# A minibinder for a bacterial transcriptional regulator

The target is a bacterial transcriptional regulator: MKLKYVRESEVLKALAHPVRLQMVEIITSLREDECSVSTIQKKLGMPQSTVSQHLQILRNKGIIEGNKRKAAICYRVKDRYAKEILRMLTGS

The starting binder is: MLTREELKERIDQQAAILLEMFIEANRNGSSSEARRGVIKFLKALAALAAASGSDEVPDFDNFTREQLEELLRIADEAIESS

Predicted starting complex, target first:
């Protein structure tokens, strides 16, 4: 099936997990100098393996992107539907 | 009676309509009802995925017919309320 609207459903499915939703909220709230995996892990309070698993899922679905900054990877939300959903949840 | 494939397709379509209505409402500076609808659908989807025991992206093949029908009812209701 090749419906143009499938992307919207895939974004909602990718965000339909409490850890992934919290993770995207955290990434959206971070400044450029705070956007590392270690910061995300500290704010979530979860094991590194769990954080890495969900980051990989979000990255594979194109929800977030990682860019190398100095010695760390900096994550940002790139998907426009995800940005709109997170603006709503964070009151922005 | 819809087939499982028809249910999955309807849910995908209704979810997309709901999200597009929300995006339109945000652009116009209007309706908290569209926002509530997207949040309600998202929470229902997360709850059903958790009940199926998977941390992966929700897969409708792992949902029962009753769960798929409930998702569709939630999406339809959210669209109607917006």
């Amino acid at each position: 099936m090749k419906l143009k609207y499938v992307r919207e459903s895939e974004v909602l499915k990718a965000l339909a997990h409490p850890v992934r939703l919290q993770m995207v909220e955290i990434i959206t709230s971070l400044r450029e100098d705070e956007c590392s995996v270690s910061t995300i892990q500290k704010k979530l309070g979860m094991p590194q393996s769990t954080v890495s698993q969900h980051l990989q899922i979000l990255r594979n679905k194109g929800i977030i992107e990682g860019n190398k900054r100095k010695a760390a990877i900096c994550y940002r939300v790139k998907d426009r539907y995800a940005k709109e959903i997170l603006r709503m949840l964070t009151g922005s | 009676m819809l087939t499982r494939e028809e249910l999955k397709e309807r849910i995908d379509q209704q979810a997309a309509i709901l999200l597009e209505m929300f995006i339109e409402a945000n652009r116009n500076g209007s309706s908290s009802e569209a926002r509530r609808g997207v949040i309600k659908f998202l929470k229902a989807l997360a709850a059903l995925a958790a009940a199926s025991g998977s941390d992966e992206v929700p897969d409708f093949d792992n949902f029962t017919r009753e769960q798929l029908e409930e998702l569709l009812r939630i999406a339809d209701e959210a669209i109607e309320s917006s």

All structures and effects described here are predictions from a structural model, plausible but untested by experiment.

## The binder's loop

The first trial, P58E, replaces a loop proline that rests against target K13. The change renders the binder far less potent in the prediction, and no reliable pose emerges. Glutamate might seem a natural partner for lysine, but this spot may need nonpolar contact instead.

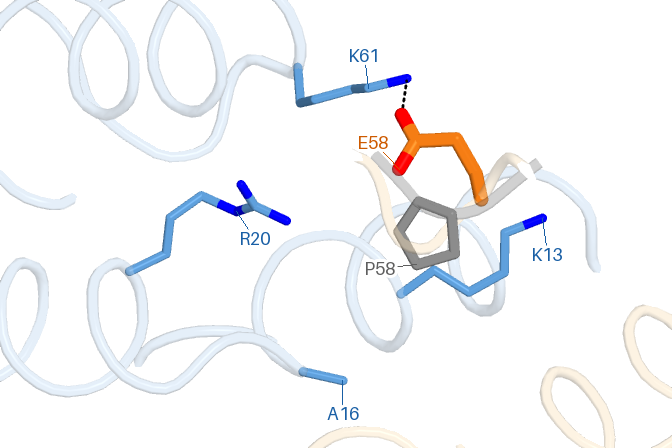
P58E near target K13, A16, R20 and K61, with the old side chain gray, the new one orange and target residues blue. In every panel, a dashed line is a polar contact in that particular model; the description keeps to bonds found in a majority of the models.

Next door, V57P replaces a valine lying against target K13, A14 and K61. Per the model, it probably leaves affinity about the same, so the incumbent stays. Proline keeps K13 and A14 and trades K61 for I57, while binder E56 loses its backbone hydrogen bond to target R20. Either compact nonpolar residue seems to serve.

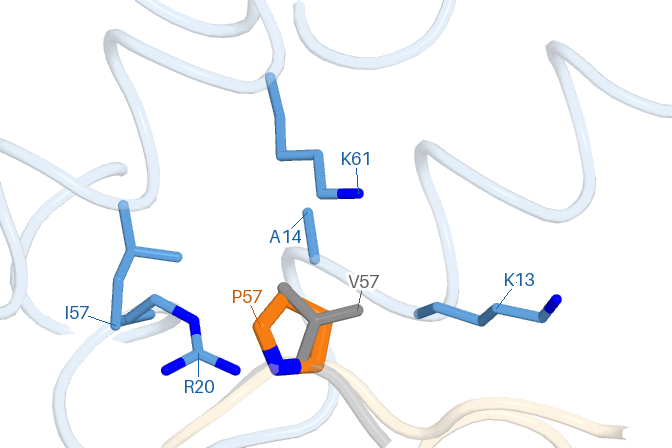
V57P among target K13, A14, R20, I57 and K61.

## Helix contacts and the loop backbone

A16K and I39V come together. Binder A16, in helix 1, touches target Y5 and E8; I39, in helix 2, meets target M88 and L89. According to the prediction, the pair makes the binder worse at holding the target, and it is dropped. Both positions keep their partners, and the lysine even adds a salt bridge to E8. Crowding by lysine or looser packing by valine could be responsible.

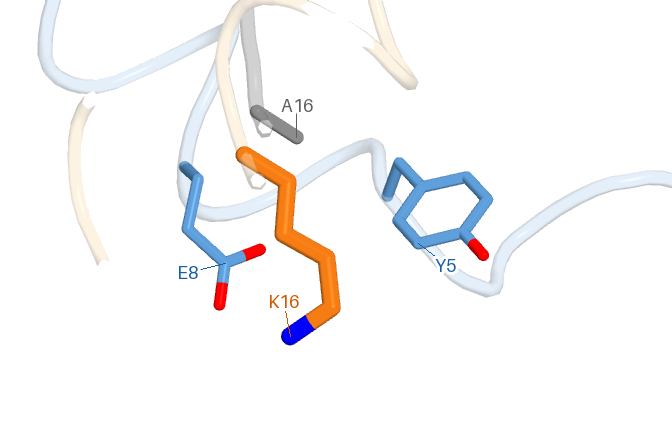
A16K beside target Y5 and E8.

The next trial pairs A15G with E56G. Binder A15 only grazes target S9 and L12, while E56 hydrogen-bonds through its backbone to target R20. Introducing both glycines raises predicted affinity, and this design becomes the incumbent. G15 still brushes L12, and G56 keeps the R20 bond, which needs no side chain. Binder P58 gains target A16, while V57 and F22 lose some packing. The contacts do not explain the gain or assign it to either glycine.

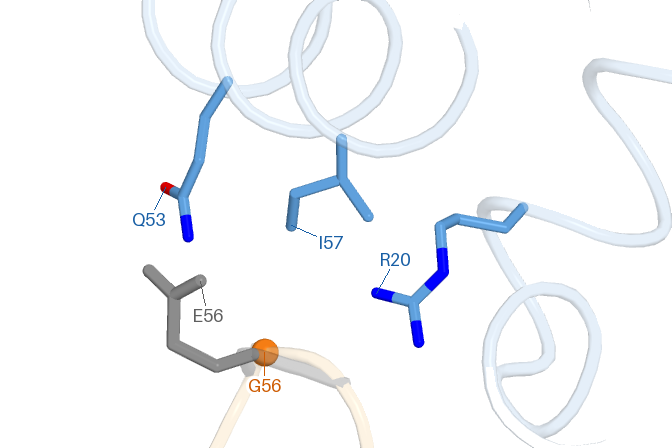
E56G with target R20, Q53 and I57.

P58V returns to the proline, now against target K13 and A16. This binder is a stronger predicted hit than the incumbent and replaces it. Valine still leans on K13 and adds a backbone-to-backbone hydrogen bond with it, while binder V57 regains target A14 and K61. Unlike proline, valine has an amide hydrogen to donate. So does glutamate, so the likely advantage is that bond combined with a small nonpolar side chain.

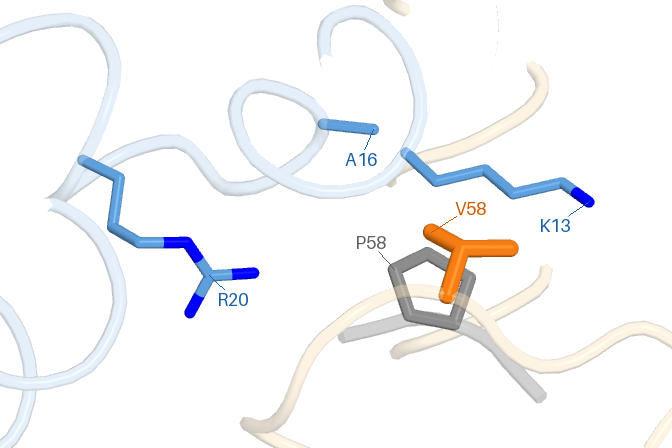
P58V beside target K13, A16 and R20.

## Around target S9, L12 and K13

E9R and D12T both alter helix 1. Binder E9 touches target K2, and D12 packs and hydrogen-bonds with target S9 while forming a salt bridge to K13. The pair renders the binder far less potent in the model and is discarded. R9 finds no lasting partner, and T12 only skims S9 and K13. Removing two acids near target lysines plausibly hurts, though their shares cannot be separated.

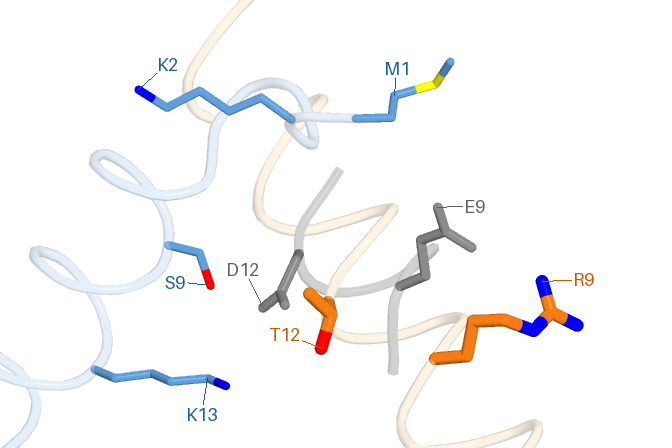
D12T and E9R with target M1, K2, S9 and K13.

F41I changes a helix 2 residue that only lightly touches target L12. Per the model, it probably lowers affinity, so F41 stays. Isoleucine makes no stable target contact and the pose shifts: binder L19 and I23 come against target Y5, and D12 loses its hold on S9. The ring may help position the helices, doing more than its slight contact suggests.

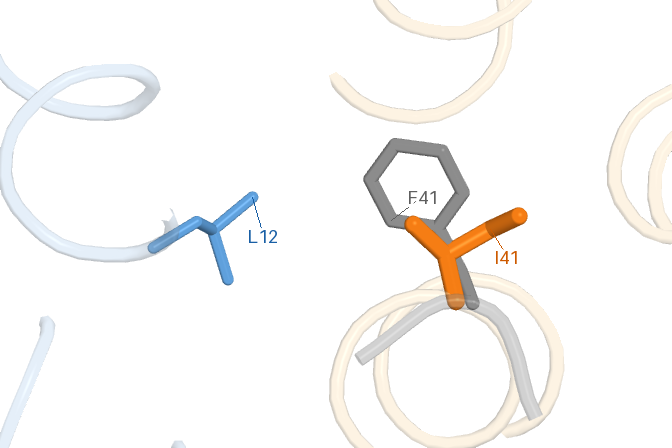
F41I near target L12.

R35I and V57Q are tried together. Binder R35 lies against target M88, and V57 against target K13, A14 and K61. According to the prediction, the pair makes the binder far worse at holding the target, and it is rejected. No dependable pose remains to inspect. Polar glutamine may be unsuited to a site that accepts valine and proline, but R35I could equally be at fault.

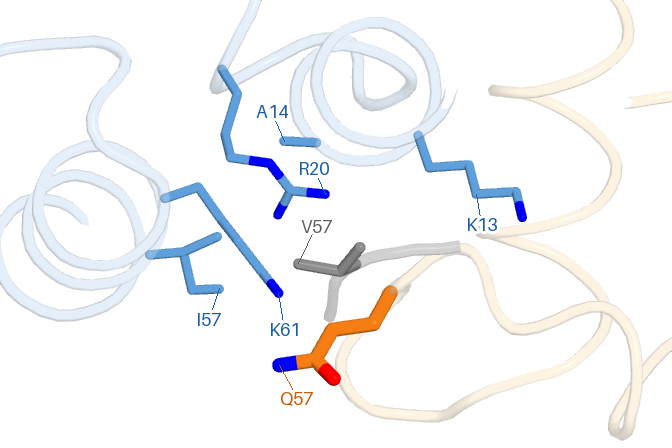
V57Q, laid onto the earlier design's pose, with target K13, A14, R20, I57 and K61.

The next trial combines D12E, E20Q and R35M. Binder D12 holds target S9 and K13, E20 hydrogen-bonds to target Y81 while close to the like-charged E8, and R35 rests on M88. Introducing all three sharply lowers predicted affinity, and the incumbent stands. E12 keeps the salt bridge but loses S9, Q20 touches Y5 without the Y81 bond, and M35 still meets M88. No single change is isolated, but aspartate's short reach may matter as well as its charge.

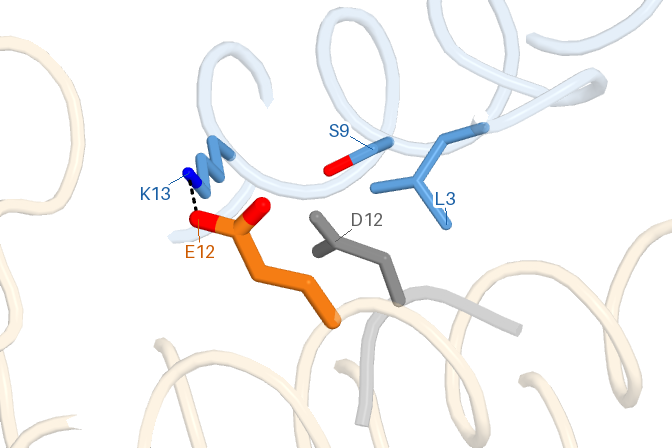
D12E with target L3, S9 and K13.

## Around target A16 and H17

A46V enlarges a helix 2 residue that sits against target A16. The resulting binder is a stronger predicted hit and becomes the incumbent. Valine keeps that contact, and binder D55 now packs against target H17. The extra methyl groups probably fill this nonpolar spot more snugly.

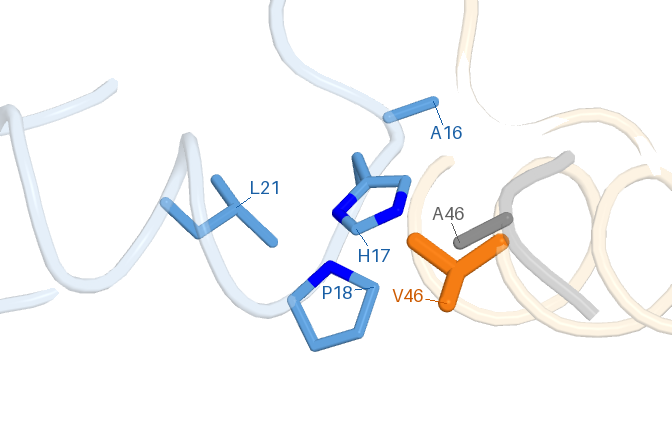
A46V beside target A16, H17, P18 and L21.

V58D replaces the loop valine that packs and backbone-bonds with target K13. It renders the binder far less potent in the prediction, with no trustworthy pose, so valine stays. Both acids tried here fare badly. A likely reading is that this position meets the hydrocarbon stem of K13, where a carboxylate would shed water without adequate compensation.

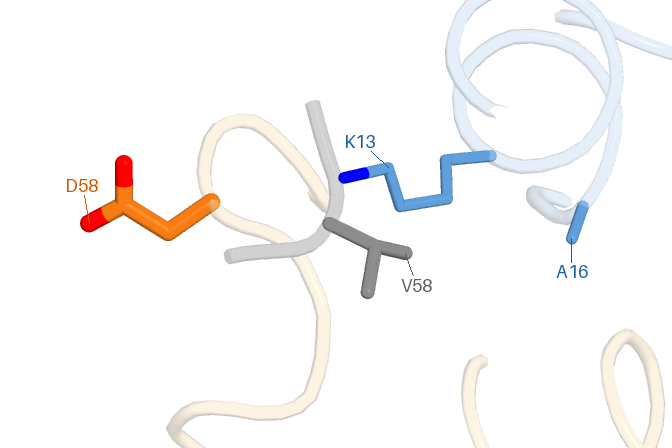
V58D near target K13 and A16.

D12S and D55Y remove two aspartates. Binder D12 contacts target S9 and K13; D55 packs and hydrogen-bonds with target H17 and makes a backbone bond to R20. Per the model, the pair probably lowers affinity greatly, and it is set aside. S12 hardly reaches its partners, while Y55 keeps the R20 bond but leaves H17 for H54. Either loss could matter, though every design that replaces D12 has weakened its S9 contact and fared much worse.

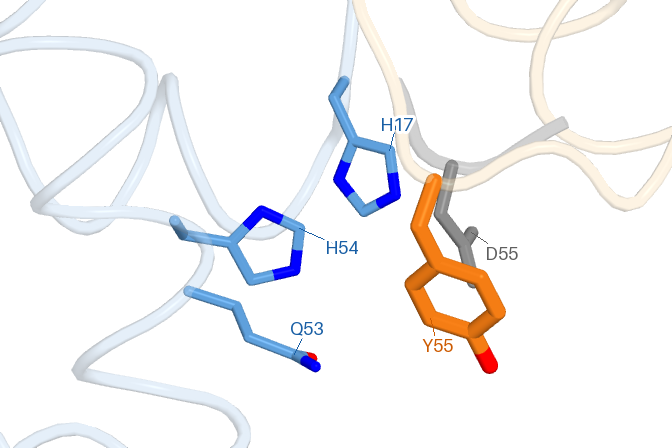
D55Y with target H17, Q53 and H54.

## Helix 1 and the target's N-terminal stretch

I17K replaces a binder isoleucine touching target Y5. According to the prediction, it makes the binder no better or worse at holding the target, and it is not kept. Lysine makes no persistent contact, while binder D12 regains a hydrogen bond to target S9. The isoleucine's contact seems dispensable.

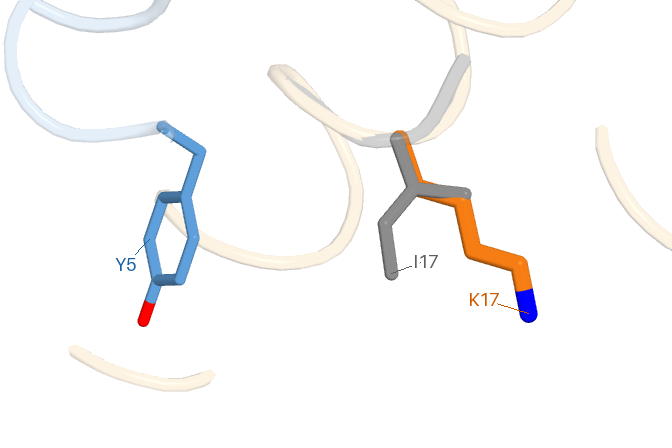
I17K beside target Y5.

Q13E comes with the reversion V46A. Binder Q13 touches target L3, and V46 sits against target A16. Introducing the pair lowers predicted affinity, so the incumbent remains. E13 moves to target Y5, and A46 keeps its partner, but binder D55 loses its packing against H17. Since A46V helped on its own, undoing it is the likelier cause.

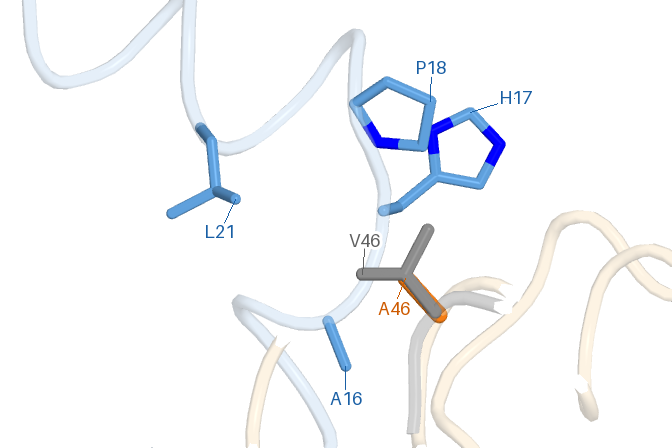
V46A with target A16, H17, P18 and L21.

Q13E is then paired with E20R. Binder Q13 again starts against target L3, while E20 touches target Y5, hydrogen-bonds to Y81 and lies near E8. This binder is a predicted hit comparable to the incumbent, which stays. E13 has no settled contact; R20 of the binder keeps Y5, loses the Y81 bond and approaches the like-charged K4. One repulsion may simply have replaced another.

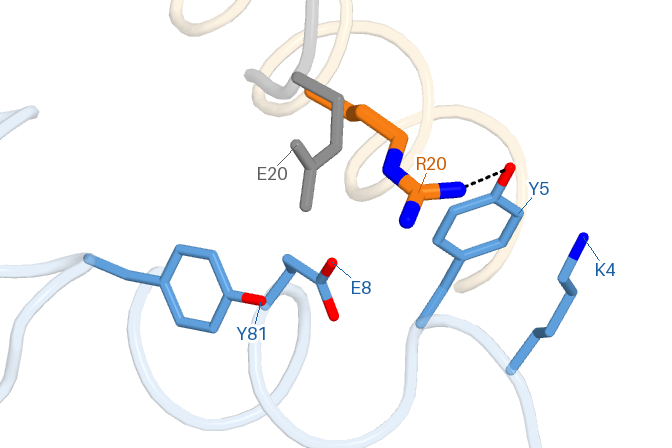
E20R among target K4, Y5, E8 and Y81.

E20K alone changes that same glutamate beside target Y5, E8 and Y81. It renders the binder neither more nor less potent in the model, and E20 is retained. Lysine packs against E8 and forms a salt bridge with it, but gives up Y5 and Y81. These exchanges may cancel, and the position appears to tolerate either charge.

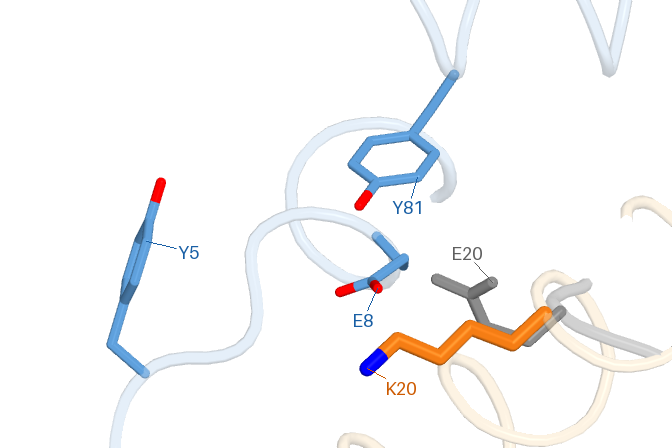
E20K with target Y5, E8 and Y81.

Q13E, A16G and I17K are combined in helix 1, where binder Q13 touches target L3, A16 touches Y5 and E8, and I17 touches Y5. Per the model, the trio probably boosts affinity, and it becomes the incumbent. E13 grazes target K4 and Y5, G16 lightly meets Y5, E8, S9 and L12, and K17 lies against Y5. Binder D12 also hydrogen-bonds to S9. Glycine may let the helix settle closer, consistent with the weaker design carrying lysine there, but A16G is never tested alone.

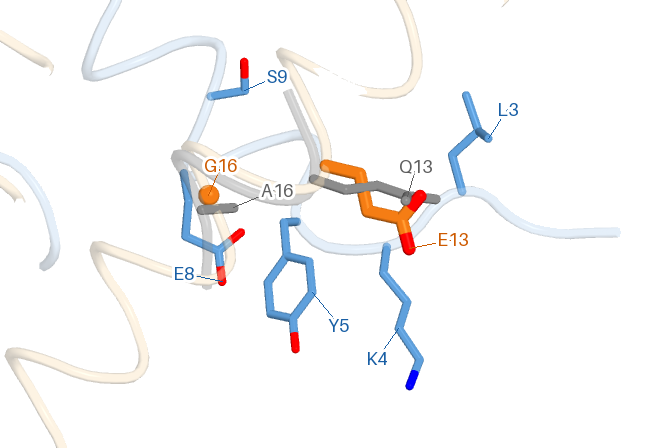
A16G and Q13E beside target L3, K4, Y5, E8 and S9.

## The whole interface

The best design carries Q13E, A15G, A16G, I17K, A46V, E56G and P58V. It is predicted to bind far better than the start, with a confidently modelled interface.

Its sequence is: MLTREELKERIDEQGGKLLEMFIEANRNGSSSEARRGVIKFLKALVALAAASGSDGVVDFDNFTREQLEELLRIADEAIESS

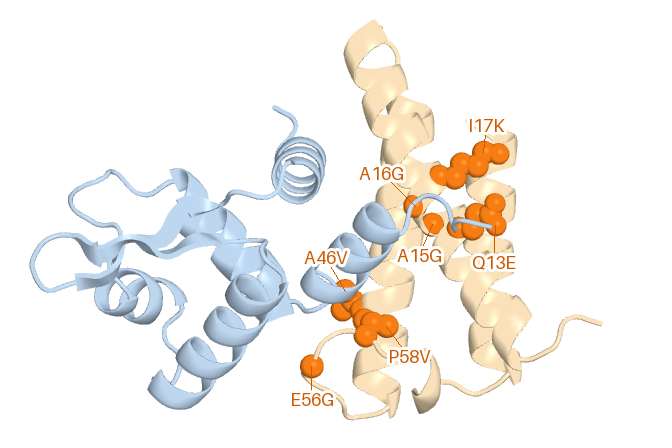
The final complex, with the target pale blue, the binder pale orange and side chains that differ from the start as orange spheres.

The predictions favor a nonpolar core: binder L19, F22, I23, V38 and I39 covering the target's Y81, I85 and M88 region, and F41, L42, L45 and V46 covering its L12 and A16. Valine does better than alanine at 46, and phenylalanine better than isoleucine at 41. Position 16 seems best kept very small, whereas 17 and 20 tolerate quite different side chains.

Around target K13, the predictions favor binder D12 for the salt bridge and the bond to S9, with compact nonpolar residues at 57 and 58, preferably valine at 58 for its backbone bond. Binder D55 meets target H17, and the backbones of 55 and 56 hold target R20. Acids at 58 are the clearest thing to avoid. Replacing D12, R35 or D55, or putting glutamine at 57, also looks risky, though that evidence comes only from combined changes.